The target was an Hpt domain-containing protein from Spirochaetota, possibly a single domain of it.

Target sequence: MMLQFWTMNNPAYPFIENLDEVLERLGGNKALLMKLLGKFGTAYRESGAELIRLLREGQREEAYRLVHSIKGVSSNLGIGALYRSAIELEQKMKSGAYDPLLPETVAFCAELDVTLKYL

Starting antibody Fv, numbered sequentially along each chain: VH: QVQLVQSGGGLVQPGGSLRVSCAASGFTLNDYNMDWVRQAPGKGFEWVGRSNRLLSIWTTEYAASVRGRFTISRHTSEDLLYLELNTVKTEDTAVYFCARGFSISKGFNFITFGLDIWGQGTMVTVSS VL: DIQMTQSPSSVSASVGDRVIITCRASQGISDDLAWYQQKPGRAPRLLIYDASSLLSGVPSRFSGRGSGTEFTLTINSLQPEDFATYYCQQFYFGLWTFGGGTKVEIK

The predicted pose of the binder on its target:
Amino acid sequence: MMLQFWTMNNPAYPFIENLDEVLERLGGNKALLMKLLGKFGTAYRESGAELIRLLREGQREEAYRLVHSIKGVSSNLGIGALYRSAIELEQKMKSGAYDPLLPETVAFCAELDVTLKYL
Amino acid sequence: QVQLVQSGGGLVQPGGSLRVSCAASGFTLNDYNMDWVRQAPGKGFEWVGRSNRLLSIWTTEYAASVRGRFTISRHTSEDLLYLELNTVKTEDTAVYFCARGFSISKGFNFITFGLDIWGQGTMVTVSS
Amino acid sequence: DIQMTQSPSSVSASVGDRVIITCRASQGISDDLAWYQQKPGRAPRLLIYDASSLLSGVPSRFSGRGSGTEFTLTINSLQPEDFATYYCQQFYFGLWTFGGGTKVEIK
């Protein structure tokens, strides 16, 4: 009942796991969380396409850094599905698999698109 | 060459305040996340808090045990990091370390893989 | 919070011995784990990051393994300078936590 009214007064973030824990970690600062999510949207809007371009051009180090950066931010903001897809792709990259058609690459870009649609 | 030099600390009464300072030498402080970690005498480590760069925003985060009582701040022109301890309790008695976050990302997000440079530690004793 | 449990709490060993230290996470943390060495009265020294990556300047007798919830630090052929306390630390999600430590003592 009270959680329903709380969510009606705040933007819905279904892609964030354990929203209350994320807020508590930020000192209960909802404005800061909303600012960080807004910056996530701005910073990574084109990152799916950028990742594909980097992989096609053989820019392995840059591709790895982009995935690793999104992994880290997803962890801090509780974006669980994106985080897990970033882990799977990062593991493939560590093994030497840098391929825009790899299932892990496709899944990561899809999860990023899902997250970005809410931002 | 690359080092963190700490100062401050000492004896403080419960409910009191003090500041621990951490000076960076051989690197630029604002290129790295920075953490405070404490070690009570004869005990293991407890993470206290961090000053980190996330999406071009400097954020501070604190362990629940110190939230609302401790403040981390940077004085970037002097490469100084501070920990302000307020409303201290006897449970806050520890050696306080500042530590640098080891990262491969710069500028936009700093992602820490470990704490690679540590200050020498500063003893804080809370006793009446 | 993610609990980090180290075992053993202490181990008695001789120079030349192989020493294995275990760290268990209360939930999966991928490979987001670091190992530190601390000697009495000193600041810790980072040995290993990402569970298995050896920091530059750390002797090759140190190695790390693991992913998920189970991690090990191995010291192959213990040296006199290796008598210290060893800690793991996770940095997977939000609040970072340390293991309780493993003291490696001379036998």
């Amino acid at each position: 009942m009270m959680l329903q009214f709380w969510t009606m007064n705040n933007p819905a973030y279904p892609f964030i796991e354990n929203l209350d824990e994320v807020l508590e970690r930020l000192g209960g600062n909802k404005a800061l969380l909303m600012k960080l999510l807004g910056k996530f949207g701005t910073a990574y809007r084109e990152s799916g396409a950028e990742l594909i371009r980097l992989l096609r051009e053989g820019q392995r180090e840059e591709a790895y850094r982009l995935v690793h950066s999104i992994k880290g931010v997803s962890s801090n903001l509780g974006i669980g599905a994106l985080y897990r897809s970033a882990i799977e792709l990062e593991q493939k990259m560590k093994s030497g698999a840098y391929d825009p058609l790899l299932p892990e690459t496709v899944a990561f870009c899809a999860e990023l698109d899902v997250t970005l649609k809410y931002l | 060459q690359v080092q963190l030099v700490q100062s401050g600390g000492g004896l403080v009464q419960p409910g009191g305040s003090l500041r621990v300072s951490c000076a960076a030498s051989g690197f630029t402080l604002n290129d790295y996340n920075m953490d405070w970690v404490r070690q009570a005498p004869g005990k293991g480590f407890e993470w206290v808090g961090r000053s980190n760069r996330l999406l071009s925003i400097w954020t501070t985060e604190y362990a629940a045990s110190v939230r609302g009582r401790f403040t981390i701040s940077r004085h970037t022109s002097e490469d100084l990091l501070y920990l302000e301890l307020n409303t201290v309790k006897t449970e806050d008695t520890a050696v306080y370390f500042c530590a640098r976050g080891f990262s491969i990302s710069k500028g936009f997000n700093f992602i820490t893989f470990g704490l690679d440079i540590w200050g020498q530690g500063t003893m804080v004793t809370v006793s009446s | 919070d993610i609990q980090m449990t180290q075992s053993p709490s202490s181990v008695s060993a001789s120079v030349g011995d192989r020493v294995i230290i275990t760290c268990r996470a209360s939930q999966g943390i991928s490979d987001d784990l670091a190992w530190y060495q601390q000697k009495p009265g000193r600041a810790p020294r980072l040995l290993i990051y990402d569970a298995s990556s050896l920091l530059s300047g750390v002797p090759s007798r140190f190695s790390g393994r693991g992913s998920g919830t189970e991690f090990t630090l191995t010291i192959n052929s213990l040296q006199p300078e290796d008598f210290a306390t060893y800690y793991c630390q996770q940095f997977y999600f939000g609040l970072w936590t340390f293991g309780g430590g493993t003291k490696v003592e001379i036998k």

All structures and binding outcomes here were predicted by computation rather than measured.

The first variant changed heavy Ile104, which grazed target Tyr64, to Val, and light Tyr92, which rested against target Tyr83, to Phe. Predicted binding was essentially unchanged, so the starting design remained the current lead. Val104 made no stable contact, while Phe92 kept target Tyr83 and added Ile87, suggesting that the ring mattered more than its hydroxyl.

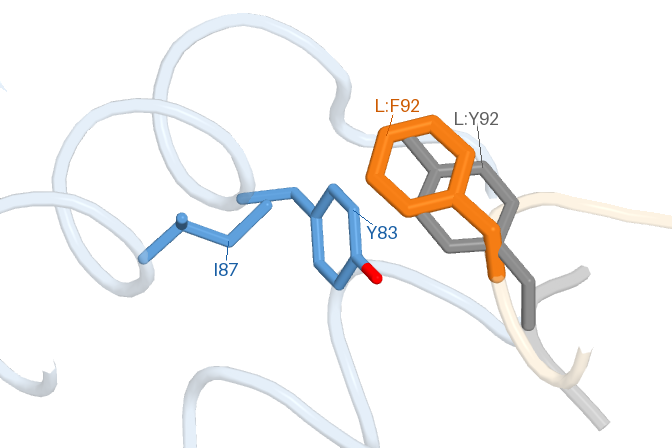
Light Tyr92 to Phe beside target Tyr83 and Ile87, with the old side chain in gray, the new one in orange and target residues in blue. The close-ups each come from a single predicted structure, whose polar contacts are dashed; the text follows the consensus of the predictions, so the two can differ.

Heavy Phe108, which had no lasting contact with the target, was changed to Tyr. The variant ranked level with the current lead and was not kept. The tyrosine reached target Ala43, apparently too small a contact to matter.

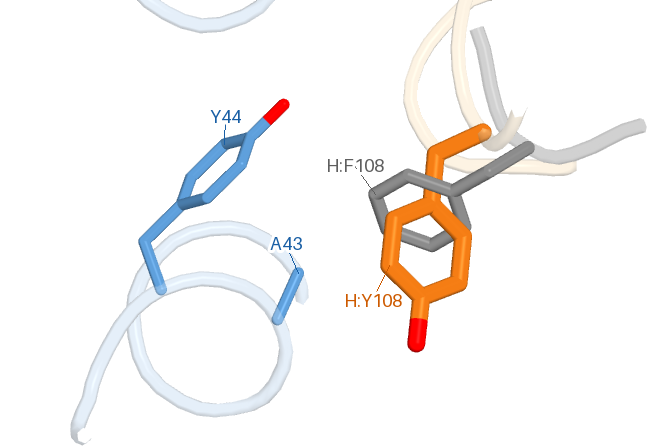
Heavy Phe108 to Tyr, with target Ala43 and Tyr44.

Heavy Leu55 to Ile was combined with heavy Phe108 to Thr and light Asp50 to Glu. Leu55 had nestled among target Leu36, Lys39, Phe40, Tyr44 and Val73, whereas Phe108 was free and Asp50 only brushed target Lys94. This variant came out behind in the prediction. It had no reliable placement on the target. Isoleucine branches closer to the backbone and may have fitted the hydrophobic pocket poorly, although the replacements were not separated.

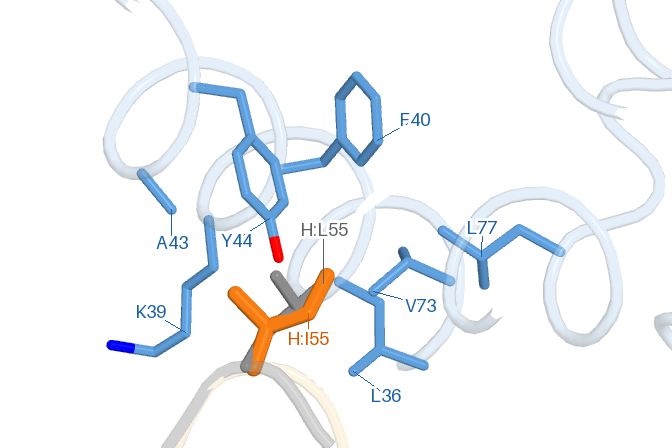
Heavy Leu55 to Ile, with target Leu36, Lys39, Phe40, Tyr44 and Val73.

Next came heavy Asn52 to His and heavy Lys106 to Asp, both at positions without a persistent target contact. Predicted binding improved, and the variant became the current lead. His52 lightly touched target Asn76, and Asp106 lay against target Ser69 and hydrogen-bonded to it, although light Asp32 lost its hydrogen bond to target Tyr83. A short carboxylate plausibly suited the serine hydroxyl better than lysine did, but either replacement could have contributed.

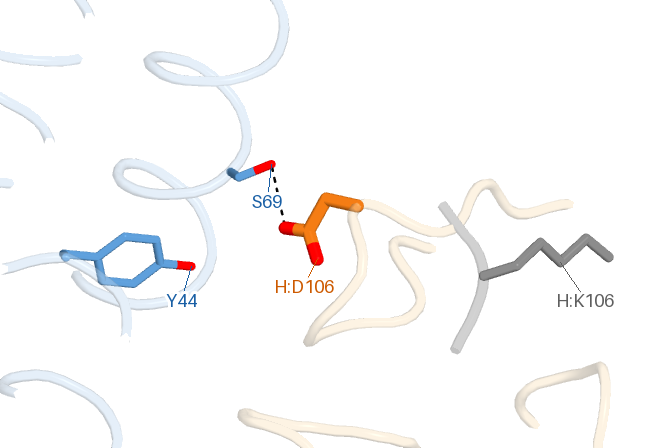
Heavy Lys106 to Asp near target Tyr44 and Ser69, with the old binder laid onto the new pose.

Another variant carried heavy Arg50 to Gly, heavy Phe108 to Tyr and light Asp32 to Trp. Arg50 had skimmed target Asn76, Phe108 now touched target Ala43, and Asp32 formed a salt bridge with target Lys71. The combination ranked far lower. No dependable complex emerged. Since Tyr108 had been tolerated earlier, exchanging the salt bridge for a bulky ring or removing the arginine side chain was the likelier cause.

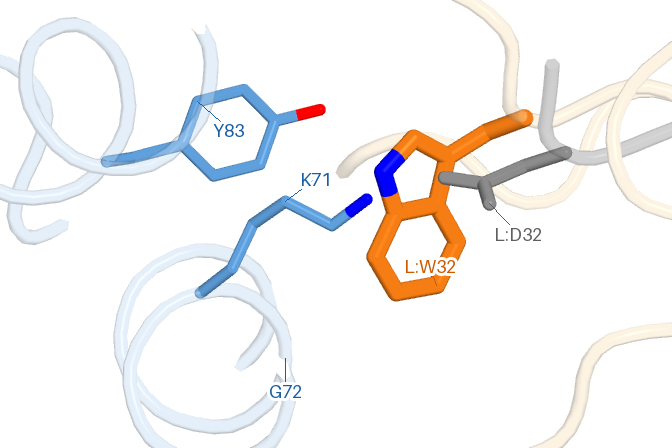
Light Asp32 to Trp, with target Lys71, Gly72 and Tyr83.

Heavy Ile57 to Tyr, Thr59 to Phe and Asp106 to Tyr were introduced together. On the target, Ile57 had contacted Lys35, Leu36 and Lys39, Thr59 had grazed Leu26, Leu32 and Leu36, and Asp106 had bonded to Ser69. Predicted binding was reduced. In a shifted pose, Tyr57 met target Leu32 and Leu36, Phe59 met target Leu26, Leu36, Asn76 and Leu77, and Tyr106 hydrogen-bonded to target Glu62 and the Leu66 backbone. Heavy Leu54 lost target Leu36, so the larger rings may have made their contacts at the expense of the existing fit.

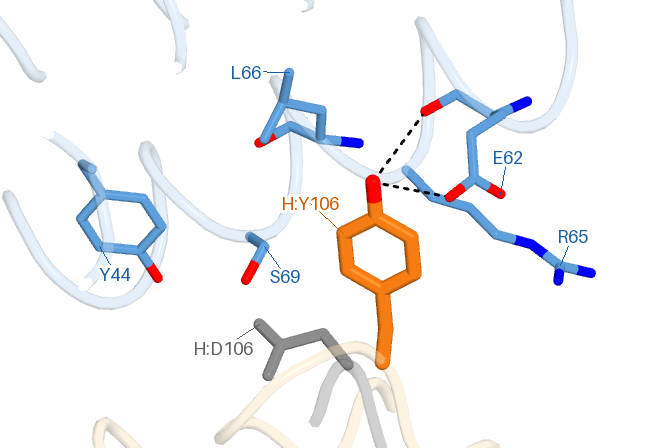
Heavy Asp106 to Tyr, with target Glu62, Arg65, Leu66 and Ser69.

Tyrosine then replaced heavy Leu55 in its hydrophobic pocket, heavy Phe108 beside target Ala43, and light Phe93, whose backbone hydrogen-bonded to target Ser75. The variant fell far behind in the prediction. Its position on the target was uncertain. Crowding of the pocket by Tyr55 was a plausible cause, though an effect of Tyr93 could not be excluded.

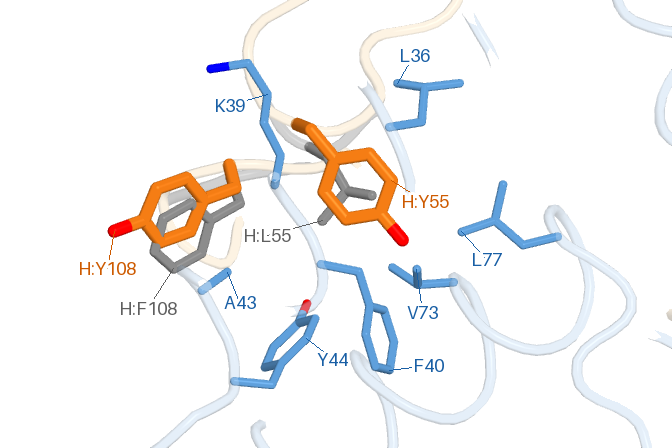
Heavy Leu55 to Tyr and heavy Phe108 to Tyr, with target Leu36, Phe40, Ala43, Tyr44 and Val73.

Light Leu95, which leaned on target Arg25, was changed to Ser. This variant ranked lower. Serine made no consistent target contact, probably being too short and polar to cover the arginine's aliphatic stem.

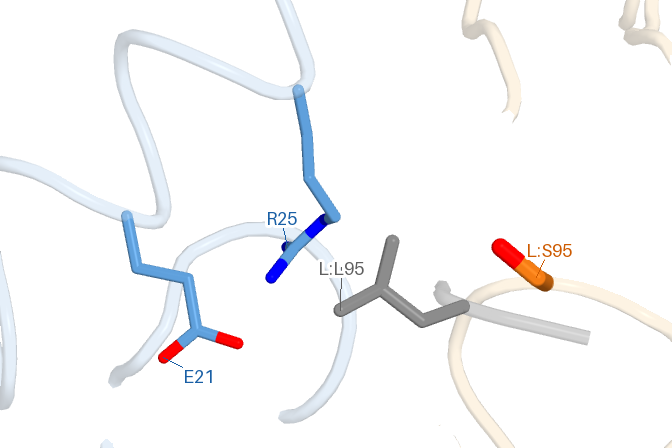
Light Leu95 to Ser, with target Glu21 and Arg25.

Light Asp31 to Glu lengthened a side chain that formed a salt bridge with target Lys94. Predicted binding stayed about the same, and Asp was retained. Glu31 preserved the bridge and also lay along the lysine, whose flexibility presumably accommodated either length.

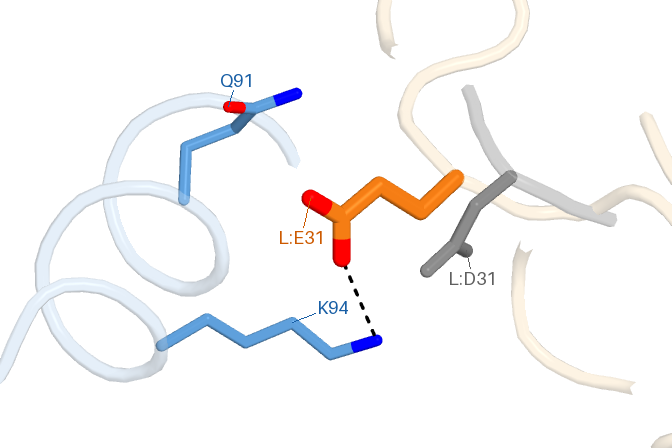
Light Asp31 to Glu, with target Gln91 and Lys94.

Heavy Asp106, the hydrogen-bond partner of target Ser69, was changed to Leu. Predicted binding was sharply reduced. The complex could no longer be modelled with confidence. Lys, Asp and Tyr had all allowed a defined pose, so the position may have needed a polar group, which leucine lacks.

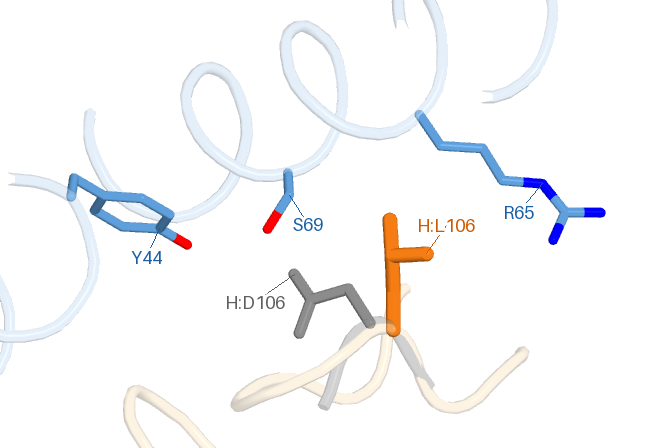
Heavy Asp106 to Leu, with target Tyr44, Arg65 and Ser69.

In the third heavy-chain binding loop, Gly107 to Pro was combined with Phe108 to Tyr and Ile111 to Asn. Gly107 had no regular partner, Phe108 touched target Ala43, and Ile111 sat against target His68 and Ser69. The variant came out ahead in the prediction and became the current lead. The pose shifted, bringing Tyr108 onto target Arg65, Pro107 just within reach of it, and Asn111 onto target Gly72. Light Phe93 gained target Glu17 and Gly80, and light Gly94 formed a backbone hydrogen bond with target Ser75. Heavy Asp106 and Asn109 lost their hydrogen bonds to target Ser69 and Tyr44, respectively. Proline may have stiffened the loop in a favorable shape, but no single replacement could be credited.

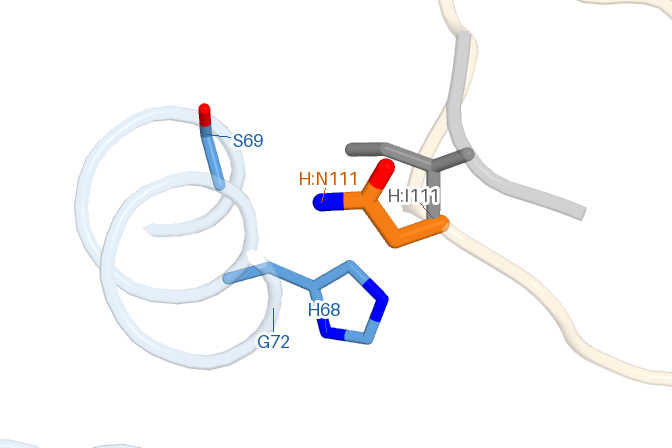
Heavy Ile111 to Asn, with target His68, Ser69 and Gly72.

Heavy Leu55, still in its pocket, was again changed to Ile, now alongside light Gly94 to Arg at the backbone contact with target Ser75. The pair ranked far below the current lead. No trustworthy pose was obtained. Isoleucine may have misfitted the pocket, or arginine may have disrupted a close backbone approach that glycine permitted.

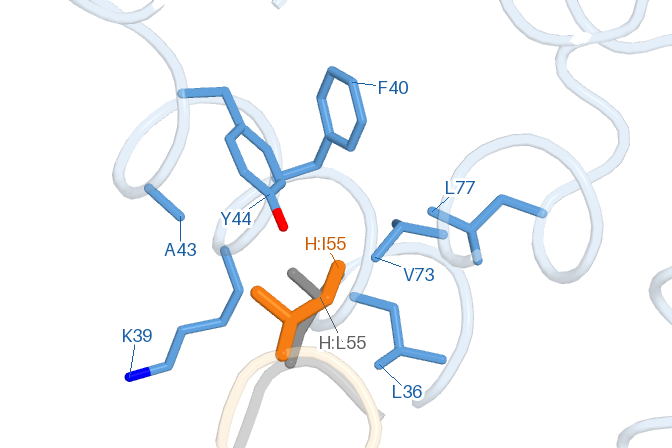
Heavy Leu55 to Ile, with target Leu36, Phe40, Tyr44, Val73 and Leu77.

Light Ile29, which did not consistently touch the target, was changed to Leu. The variant ranked higher and took over as the current lead. Leu29 only brushed target Ile87 and Gln91, and light Phe93 lost its packing against target Ser75. These contacts did not explain the gain, which may have reflected a subtle change in loop shape.

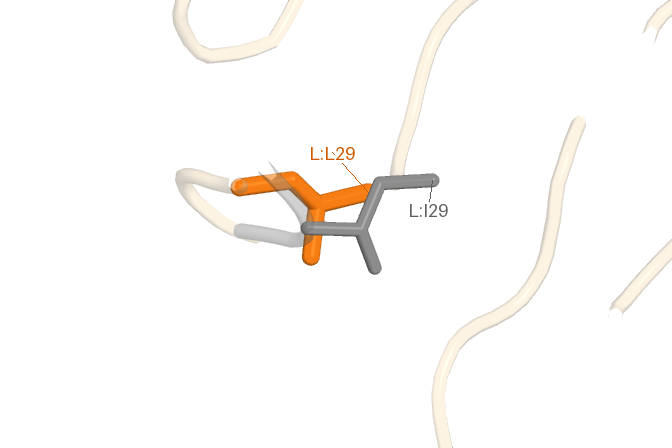
Light Ile29 to Leu, with no target residue close enough to be drawn.

Light Phe93 to Ser altered a residue that lay across target Glu17, Gly78, Gly80 and Tyr83 and bonded through its backbone to target Ser75. Predicted binding dropped steeply. Ser93 retained only a faint contact with target Ser75, and light Gly94 lost a hydrogen bond there. Salt bridges from heavy Arg67 to target Glu21 and from light Asp50 to target Lys94 also disappeared. The flat ring had probably anchored the loop on a surface left open by the glycines.

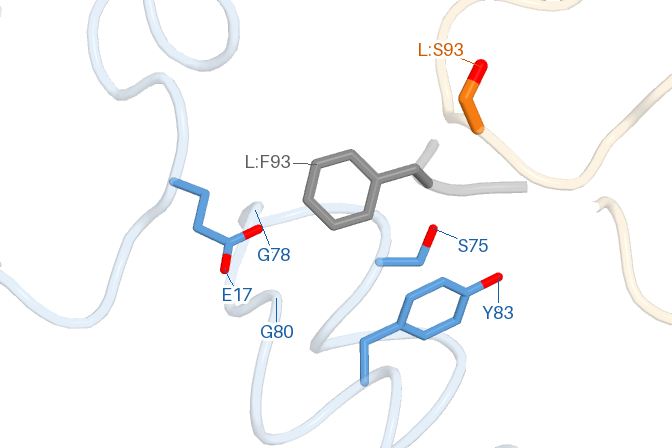
Light Phe93 to Ser, with target Glu17, Ser75, Gly78, Gly80 and Tyr83.

Light Asp31, still paired with target Lys94, was changed to Asn. The variant came out even in the prediction and was set aside. Asn31 only skimmed target Gln91 and Lys94. The salt bridge thus seemed dispensable, perhaps because light Asp50 engaged the same lysine.

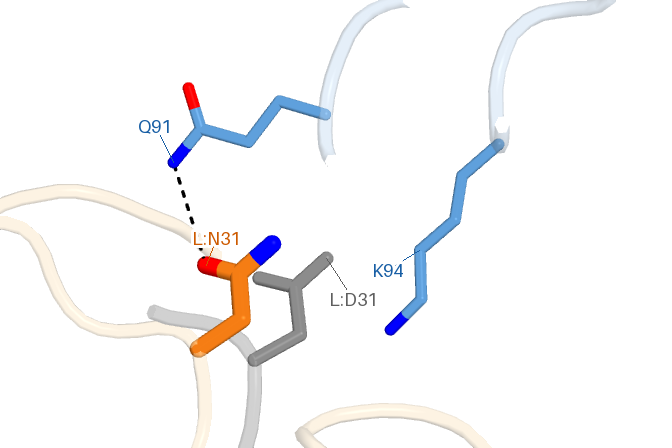
Light Asp31 to Asn, with target Gln91 and Lys94.

Heavy Ile57 to Asp was paired with light Phe91 to Gly. Ile57 had rested on target Lys35, Leu36 and Lys39, while Phe91 marginally touched target Ser75, Asn76 and Tyr83. This variant ranked much lower. Asp57 formed salt bridges with both lysines but lost Leu36, and Gly91 made no lasting contact. The new charge pairs apparently could not offset the loss of hydrophobic cover, of structural support from Phe91, or of both.

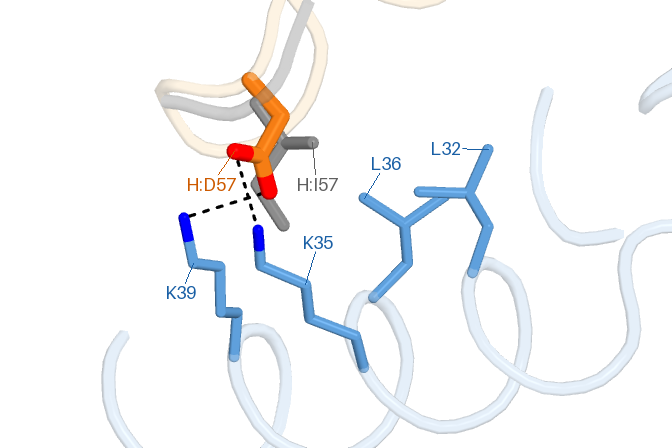
Heavy Ile57 to Asp, with target Leu32, Lys35, Leu36 and Lys39.

The best design overall carried heavy Asn52 to His, Lys106 to Asp, Gly107 to Pro, Phe108 to Tyr and Ile111 to Asn, together with light Ile29 to Leu. It ranked far above the start in predicted binding, with a confidently modelled interface.

Final sequence: VH: QVQLVQSGGGLVQPGGSLRVSCAASGFTLNDYNMDWVRQAPGKGFEWVGRSHRLLSIWTTEYAASVRGRFTISRHTSEDLLYLELNTVKTEDTAVYFCARGFSISDPYNFNTFGLDIWGQGTMVTVSS VL: DIQMTQSPSSVSASVGDRVIITCRASQGLSDDLAWYQQKPGRAPRLLIYDASSLLSGVPSRFSGRGSGTEFTLTINSLQPEDFATYYCQQFYFGLWTFGGGTKVEIK

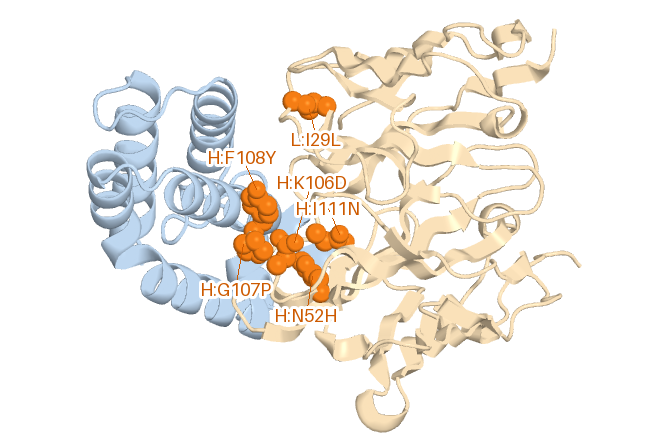
The whole final complex, with the target in pale blue, the binder in pale orange and side chains that differ from the start as orange spheres.

The predictions favored aliphatic side chains at heavy Leu54, Leu55 and Ile57, covering the target patch around Leu36, Lys39, Phe40, Tyr44 and Val73. They also favored an aromatic ring at light Phe93 over target Gly78, Gly80 and Tyr83, with light Gly94 close to target Ser75. Heavy Pro107, Tyr108, Phe110 and Phe113 supplied rings along the target helix from Tyr64 to Val73, and leucine at light 29 was preferred to isoleucine. Acidic light Asp32 and Asp50 met target Lys71 and Lys94, and framework residues heavy Glu61 and Arg67 paired with target Arg25 and Glu21. Light 31 accepted Asp, Glu or Asn.

The clearest replacements to avoid, each tested alone, were Ser at light 93 or 95 and Leu at heavy 106. Every variant that altered heavy Leu55 or Ile57, or light Asp32 or Gly94, also ranked lower, though always alongside other replacements. Overall, the predictions favored preserving close hydrophobic and backbone fit over adding bulk or salt bridges.